Designing a nanobody against a bacterial antitoxin component

The target is a bacterial protein described as the antitoxin component of a toxin-antitoxin system. The site lies almost entirely on helices, which present a mixture of charged, polar and nonpolar side chains.

Target sequence: MADDVLLNKVSVIERCMGRVQEEYAGHEDELETNFTRQDAIVLNLLRACEAAIDAAMHLVRVRRLGLPQESRESFALLEKAGVLDGELSVRLQAMVGFRNIAVHDYQKLNLEIVKSILEEGLQDFRRFCEVLTRMA

Starting nanobody: EVQLVESGGGVVQPGGSLRLSCAASGSIVYIPLMAWYRQAPGKQRELVALIRSSGRIKSADSVKGRFTISRVNAKDTVYLQMNSLRPEDTALYYCYMLLFTREGYEEYWGQGTLVTVSS

A model of the two together, with the target as the first chain:
């Protein structure tokens, strides 16, 4: 039986990445001044992060890979089990840090960090979705 | 612990050139952003140029066409090629890097390297 929880989280991540692409592609030069577009991008990145965290925690539980005490530990356990390579694992764990800044300290969010995530971090989510689909 | 080590500063005549370099050491996984800032005596620190891991670059208007930022990811190193130097470029130049670690995003600053442009 396919793991519908994992497939549902993949759907959420992919939808959020699509929304980010819609708001960012062709609009990079206006990002610094278009406040609505910034908020839409950040909100969808946050939703993708939450879905990825939830998927990782679920996968660790159903595959009995350990007992994570915090969100990023689930990615570390997936890495230890050989499910994630080290580079992807660290990049996903860093995304927990982005989520924390964006939730708790949004006014201090550095737009250059957001731009860096948009340029490379979306591929990290795609890679993770491929892993989740394979394991589902 | 991560350390940033700048080099390449010095005294040069107007119109001359210098190349700054800054290397990061320590347990580094990924550096999404590298930059150079400068601070002249009595002035606020200002961005000179930045380069994102994608290769995209942003430079201050005052240095466009004269300064070129580049990075070598395999060495965790950023460079600033400074040509056609002017007395107003005299400043302490700081390396800046934004790093991904397992604890999130962390900012690191170098100690600075002095560039003096005088006739």
């Amino acid at each position: 039986m396919a793991d519908d929880v994992l497939l549902n989280k993949v759907s959420v991540i992919e939808r959020c990445m699509g929304r980010v692409q819609e708001e960012y592609a062709g609009h990079e030069d206006e990002l610094e001044t278009n406040f609505t577009r910034q908020d839409a991008i950040v909100l969808n990145l946050l939703r993708a992060c939450e879905a990825a965290i939830d998927a990782a925690m679920h996968l660790v539980r159903v595959r009995r890979l350990g007992l994570p005490q915090e969100s990023r530990e689930s990615f570390a356990l997936l890495e230890k089990a050989g499910v994630l390579d080290g580079e992807l694992s660290v990049r996903l764990q860093a995304m927990v840090g982005f989520r924390n800044i964006a939730v708790h300290d949004y006014q201090k969010l550095n737009l250059e960090i957001v731009k860096s995530i948009l340029e490379e971090g979306l591929q990290d989510f795609r890679r993770f979705c491929e892993v989740l689909t394979r394991m589902a | 612990e991560v350390q940033l080590v700048e080099s390449g500063g010095g005294v040069v005549q107007p119109g001359g050139s210098l190349r700054l370099s800054c290397a990061a050491s320590g347990s580094i996984v990924y550096i999404p952003l590298m930059a150079w800032y400068r601070q002249a005596p009595g002035k606020q620190r200002e961005l000179v140029a930045l380069i994102r891991s994608s290769g995209r670059i942003k430079s201050a208007d005052s240095v466009k066409g004269r300064f070129t930022i580049s990075r070598v990811n395999a060495k965790d190193t950023v460079y600033l090629q400074m040509n056609s130097l002017r007395p107003e470029d005299t400043a302490l130049y700081y390396c800046y890097m934004l790093l991904f670690t397992r604890e999130g995003y962390e900012e690191y600053w170098g100690q600075g390297t002095l560039v003096t442009v005088s006739s």

Residues are numbered sequentially along each chain, without an antibody numbering scheme. All structures and binding effects here are computed and would need confirming by experiment. Each step makes substitutions in the parent, the best design so far.

What happens with Y30W + F100Y, exchanging aromatic residues in CDR1 and CDR3? Prediction: binding is essentially unchanged, and the parent stays. The binder's Tyr30 rests against target Arg91 and Glu120, which tryptophan only grazes. At binder position 100, tyrosine keeps phenylalanine's contact with target Ala94 but loses Arg91. These lost contacts seem to matter little.

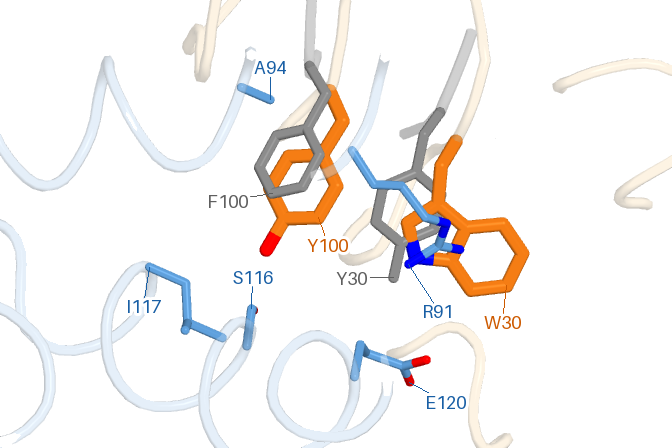
F100Y and Y30W near target Arg91, Ala94 and Glu120, with old side chains in gray, new ones in orange and target residues in blue. The close-ups each come from a single predicted structure, whose polar contacts are dashed; the description keeps to bonds found in a majority of the models.

How does the design respond to R52K in CDR2 with T101W in CDR3? Prediction: the effect on binding is negative, and the pair is dropped. The binder's Arg52 forms salt bridges with target Glu112 and Glu119, while its Thr101 just brushes target Ala94. Lysine keeps the charge but may bridge the acids less well, or tryptophan may be too bulky. The variant cannot be placed reliably, so both ideas remain guesses.

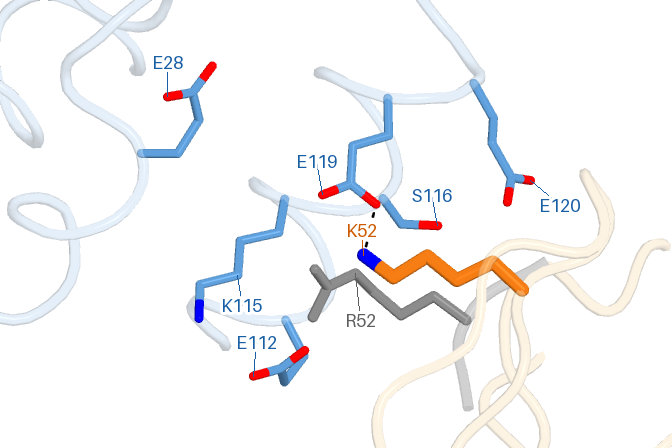
R52K near target Glu112, Lys115 and Glu119.

What about F100D + R102K, both in CDR3? Prediction: a large loss of binding, so the parent is kept. The binder's Phe100 lies against target Arg91 and Ala94, and its Arg102 touches Val90 and makes a backbone hydrogen bond with Arg72. The new arrangement is uncertain. A charged aspartate may be costly beside nonpolar surface, though the lysine could also contribute.

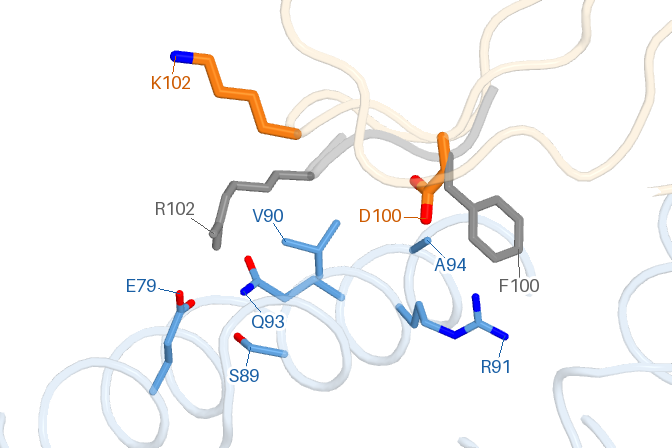
F100D and R102K laid onto the parent's pose, near target Val90, Arg91 and Ala94.

What follows from L98R + Y105W, also in CDR3? Prediction: binding is sharply reduced, and the variant is set aside. In the parent, binder Leu98 meets target Ile113, and binder Tyr105 nestles against Phe98, Ile113 and Ile117. Placing arginine's charge on this hydrophobic patch is a plausible cause, but no dependable model of the complex emerges, and the larger ring is not tested alone.

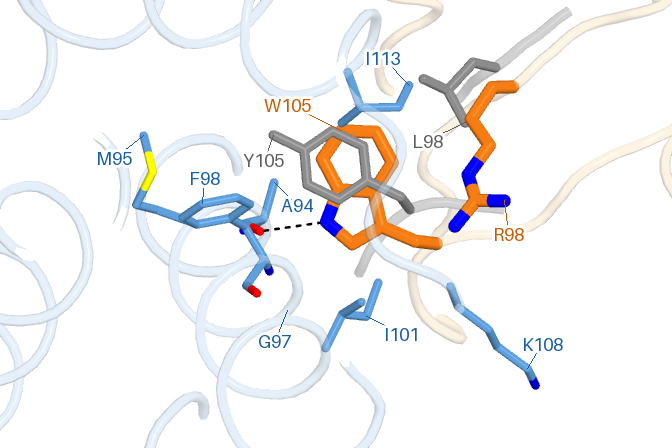
Y105W and L98R near target Ala94, Phe98 and Ile113.

What is the effect of L50P + Y96D, at the starts of CDR2 and CDR3? Prediction: the pair diminishes binding and is discarded. Binder Leu50 and Tyr96 only skim target Glu112 and Asn110, respectively, so contacts explain little, and the variant's position is unresolved. Proline or aspartate might disturb the strands that support the loops.

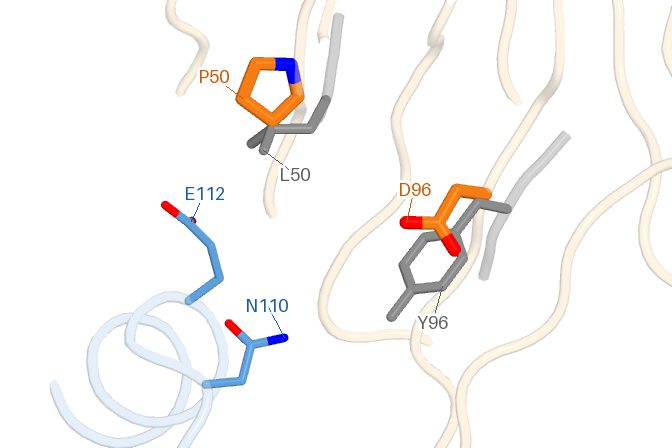
L50P and Y96D near target Asn110 and Glu112.

How does R56N in CDR2 fare alongside Y105L? Prediction: a strongly negative effect on binding, which leaves the parent in place. Asparagine cannot make the salt bridge that binder Arg56 forms with target Glu119. Leucine is hydrophobic but offers less surface than Tyr105 to target Phe98, Ile113 and Ile117. With no trustworthy structure of the variant, either could be responsible.

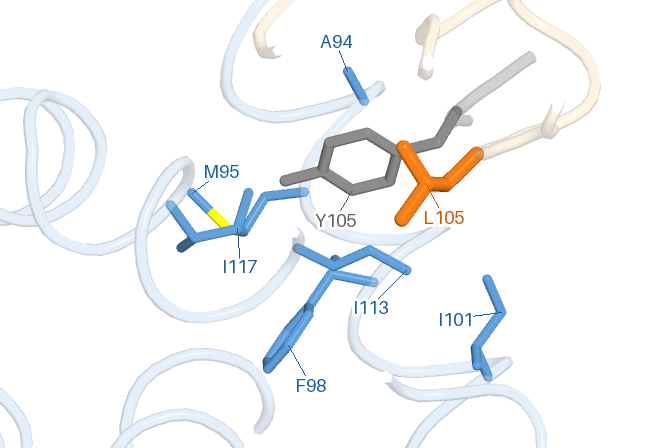
Y105L near target Phe98, Ile113 and Ile117.

What if the substitutions are Y30K + R56H? Prediction: binding stays about level, and the parent is retained. Binder Lys30 brings a positive charge close to target Arg91, while His56 gives up the salt bridge to Glu119 and finds no lasting partner. That bridge therefore looks dispensable, which points toward Y105L as the likelier trouble in the previous step.

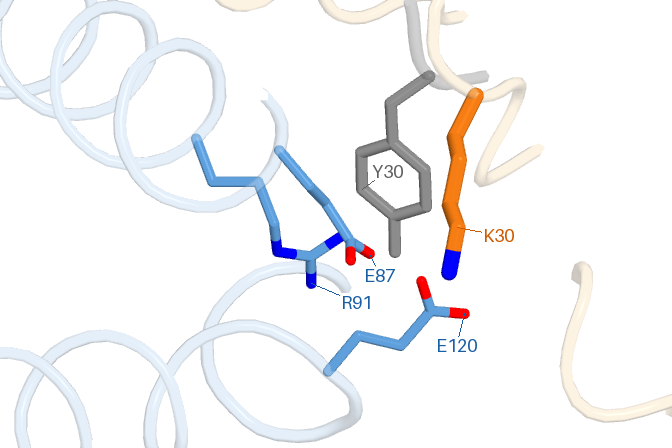
Y30K near target Glu87, Arg91 and Glu120.

What comes of putting leucine at two positions, with R52L + F100L? Prediction: binding falls steeply, and neither substitution is kept. Leucine cannot reproduce binder Arg52's salt bridges to target Glu112 and Glu119, and it replaces the ring lying against target Arg91 and Ala94. The variant's placement is unclear. Both replacements of Arg52 accompany predicted losses, suggesting that arginine suits this acidic surface, although neither is tested alone.

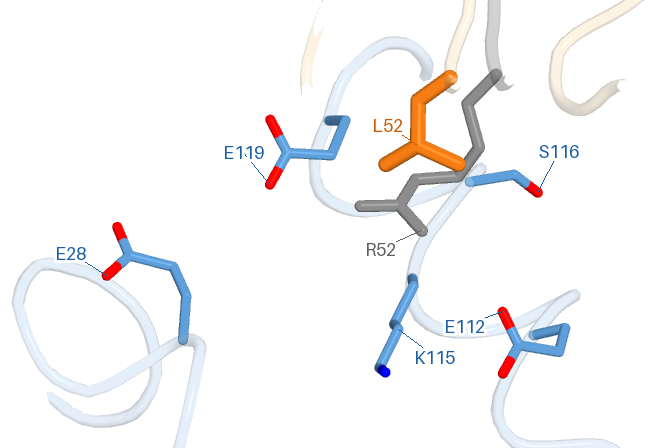
R52L near target Glu112, Lys115 and Glu119.

What does V29F in CDR1 do together with Y105W? Prediction: a large gain in binding, and this design becomes the parent. Binder Phe29 keeps valine's contact with target Val90. Trp105 trades target Phe98 and Ile117 for Ala94, Gly97 and Ile101, retains Ile113, and hydrogen bonds to the backbone of Ala94. Binder Tyr30 and Phe100 also gain contacts.

Meanwhile, binder Arg52 and Ser54 lose their polar links to target Glu119, and binder Lys58 its salt bridge to Glu32, so better packing may outweigh these bonds. Since tryptophan is accommodated here, L98R becomes the likelier cause of the earlier predicted loss with Y105W.

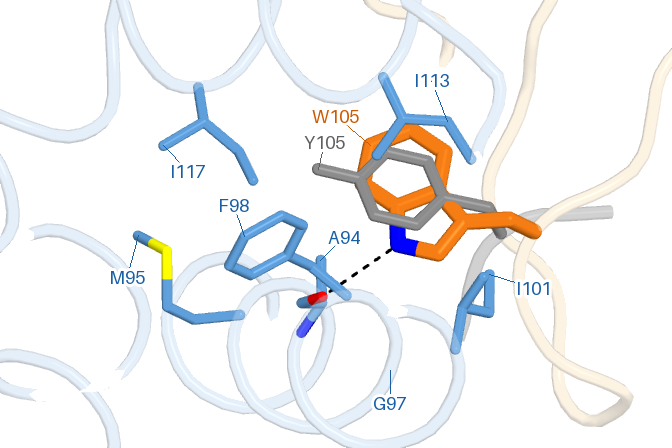
Y105W near target Ala94, Gly97, Ile101 and Ile113.

Where does L98V + F100P take this parent? Prediction: binding is improved, and both substitutions are carried forward. The nanobody shifts on the target. Its Val98 keeps target Ile113 and exchanges Glu112 for Ser116, while Pro100 meets Arg91 in place of Arg72, Gln93 and Ala94. In CDR1, Phe29 reaches target Gly86 and Glu87, and Pro32 reaches Glu120, though Tyr30 leaves Val90 and Ala94. Smaller side chains and a stiffer CDR3 may allow a better fit.

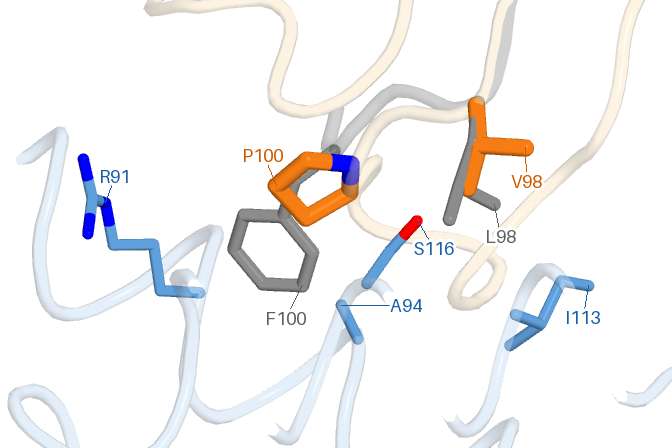
F100P and L98V near target Arg91, Ala94, Ile113 and Ser116, with the old binder laid onto the new pose.

What results from Y30S in CDR1 and S54R in CDR2? Prediction: the pair boosts binding and gives the new parent. Binder Ser30 preserves tyrosine's hydrogen bond to target Arg91, though not the one to the backbone of Glu120. Where binder Ser54 only grazed Glu120, the longer arginine hydrogen bonds to target Gln123. Neighboring Ser53 gains a backbone hydrogen bond with Glu120. These added bonds may explain the result, but the credit cannot be divided.

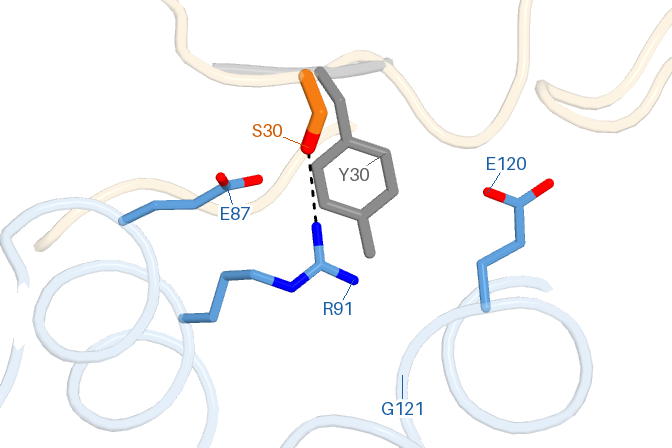
Y30S near target Arg91 and Glu120.

What happens when F29V restores the original valine, together with T101V? Prediction: no appreciable change in binding, so Phe29 and Thr101 remain. Binder Val29 still touches target Glu87 and Val90 but misses Gly86, and position 101 remains at the fringe. Binder Glu103 adds a backbone hydrogen bond with target Arg72. The ring at 29 seems optional here, hinting that Trp105 supplied much of the large predicted gain earlier.

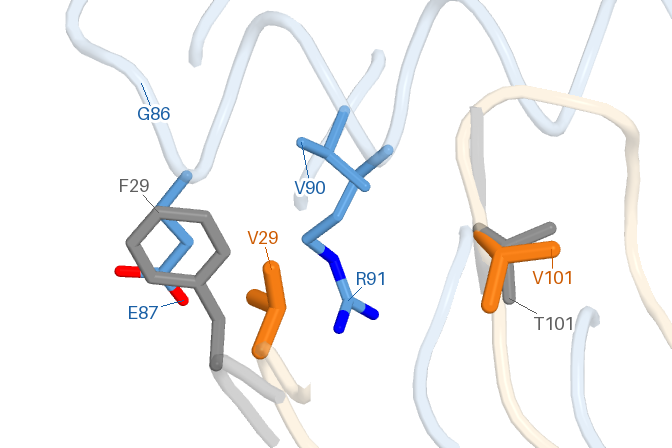
F29V and T101V near target Gly86, Glu87 and Val90.

How does the design take S53R + T101Y? Prediction: binding is reduced, and the parent stands. Binder Ser53 hydrogen bonds with target Glu120, whereas arginine merely leans against it despite their opposite charges. Binder Tyr101 hardly engages target Val90 and Ala94. Arg52 in the binder regains its salt bridge to target Glu119, but Phe29 slips off Gly86. Either bulky newcomer may disturb the fit.

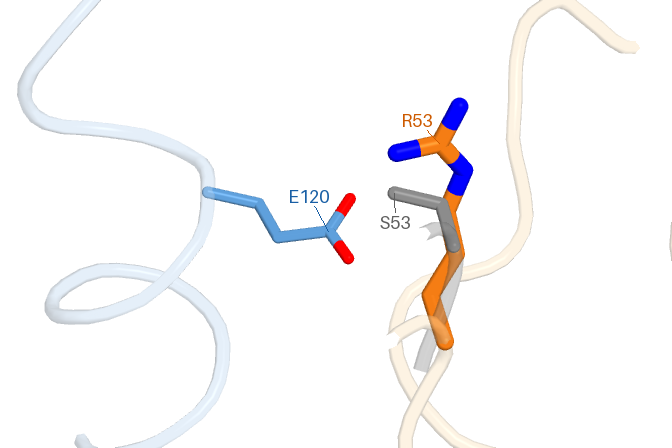
S53R beside target Glu120.

And what of S30L + S53A, replacing two serines? Prediction: binding is much the same, and the parent keeps its serines. Binder Leu30 loses the hydrogen bond to target Arg91, and Ala53 touches Glu120 without hydrogen bonding. Binder Phe29 and Pro32 pick up contacts with target Arg91 and Ser116, perhaps compensating. The previous predicted loss therefore seems more a matter of bulk than of missing hydrogen bonds.

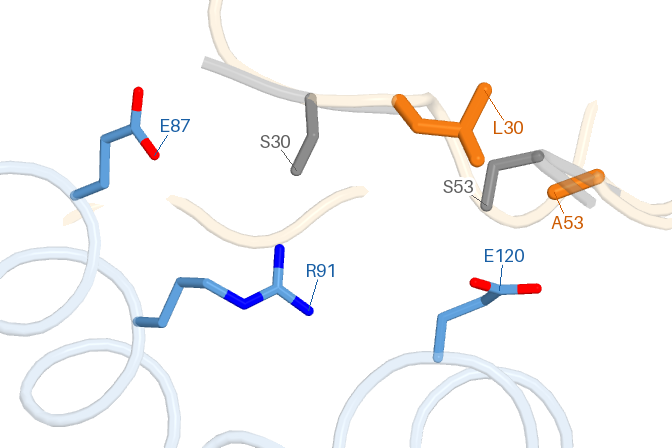
S53A and S30L near target Glu87, Arg91 and Glu120.

What does Y96M + V98L do in CDR3? Prediction: a loss of binding, so the variant is not adopted. Binder Met96 lacks even tyrosine's faint contact with target Asn110 and Glu112. Leu98 adds target Glu112 to its contact with Ile113, but binder Trp105 loses Met95 and Gly121, and Ser53 loses its backbone bond to Glu120. The longer leucine may nudge the tryptophan out of place, though methionine could share the blame.

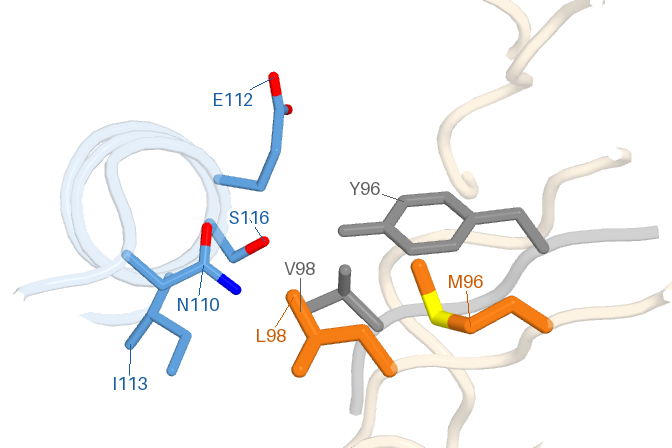
V98L and Y96M near target Asn110, Glu112, Ile113 and Ser116.

The best design overall carries V29F + Y30S + S54R + L98V + F100P + Y105W. Its predicted binding is greatly improved over the start, and its interface is modelled with confidence.

Final nanobody: EVQLVESGGGVVQPGGSLRLSCAASGSIFSIPLMAWYRQAPGKQRELVALIRSRGRIKSADSVKGRFTISRVNAKDTVYLQMNSLRPEDTALYYCYMVLPTREGWEEYWGQGTLVTVSS

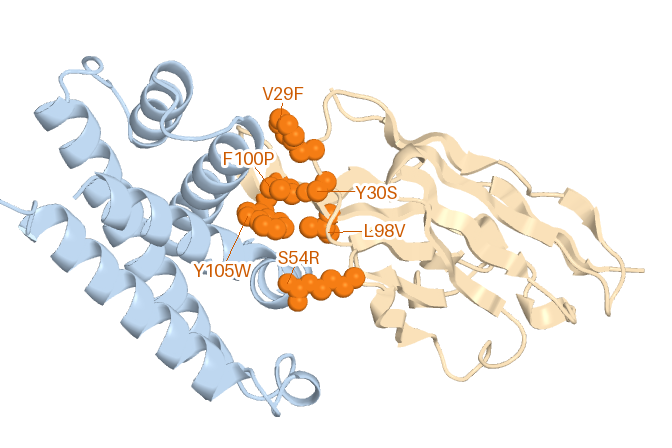
The final complex, with the target in pale blue, the binder in pale orange and side chains that differ from the start as orange spheres.

For this target, the predictions favor a large aromatic side chain at binder position 105, where tryptophan finally sits against target Ala94, Met95, Ile113, Ser116, Ile117 and Gly121. They favor compact nonpolar neighbors, with Val98 against target Ile113 and Pro100 against Arg91. Valine or phenylalanine at binder position 29 covers target Val90, while position 30 accepts varied side chains.

Around this core, the favored design presents arginines: Arg52 to target Ser116 and Glu119, Arg54 to Gln123, and Arg102 to Arg72, Glu79 and Val90. A small residue at binder position 53 suits target Glu120, and the salt bridge from binder Arg56 appears optional.

The predictions discourage charge at binder positions 98 and 100, leucine at 105, bulk at 53 or 101, proline at 50, and replacing Arg52 or Tyr96. Because every step changes a pair of residues, each of these cautions is an inference.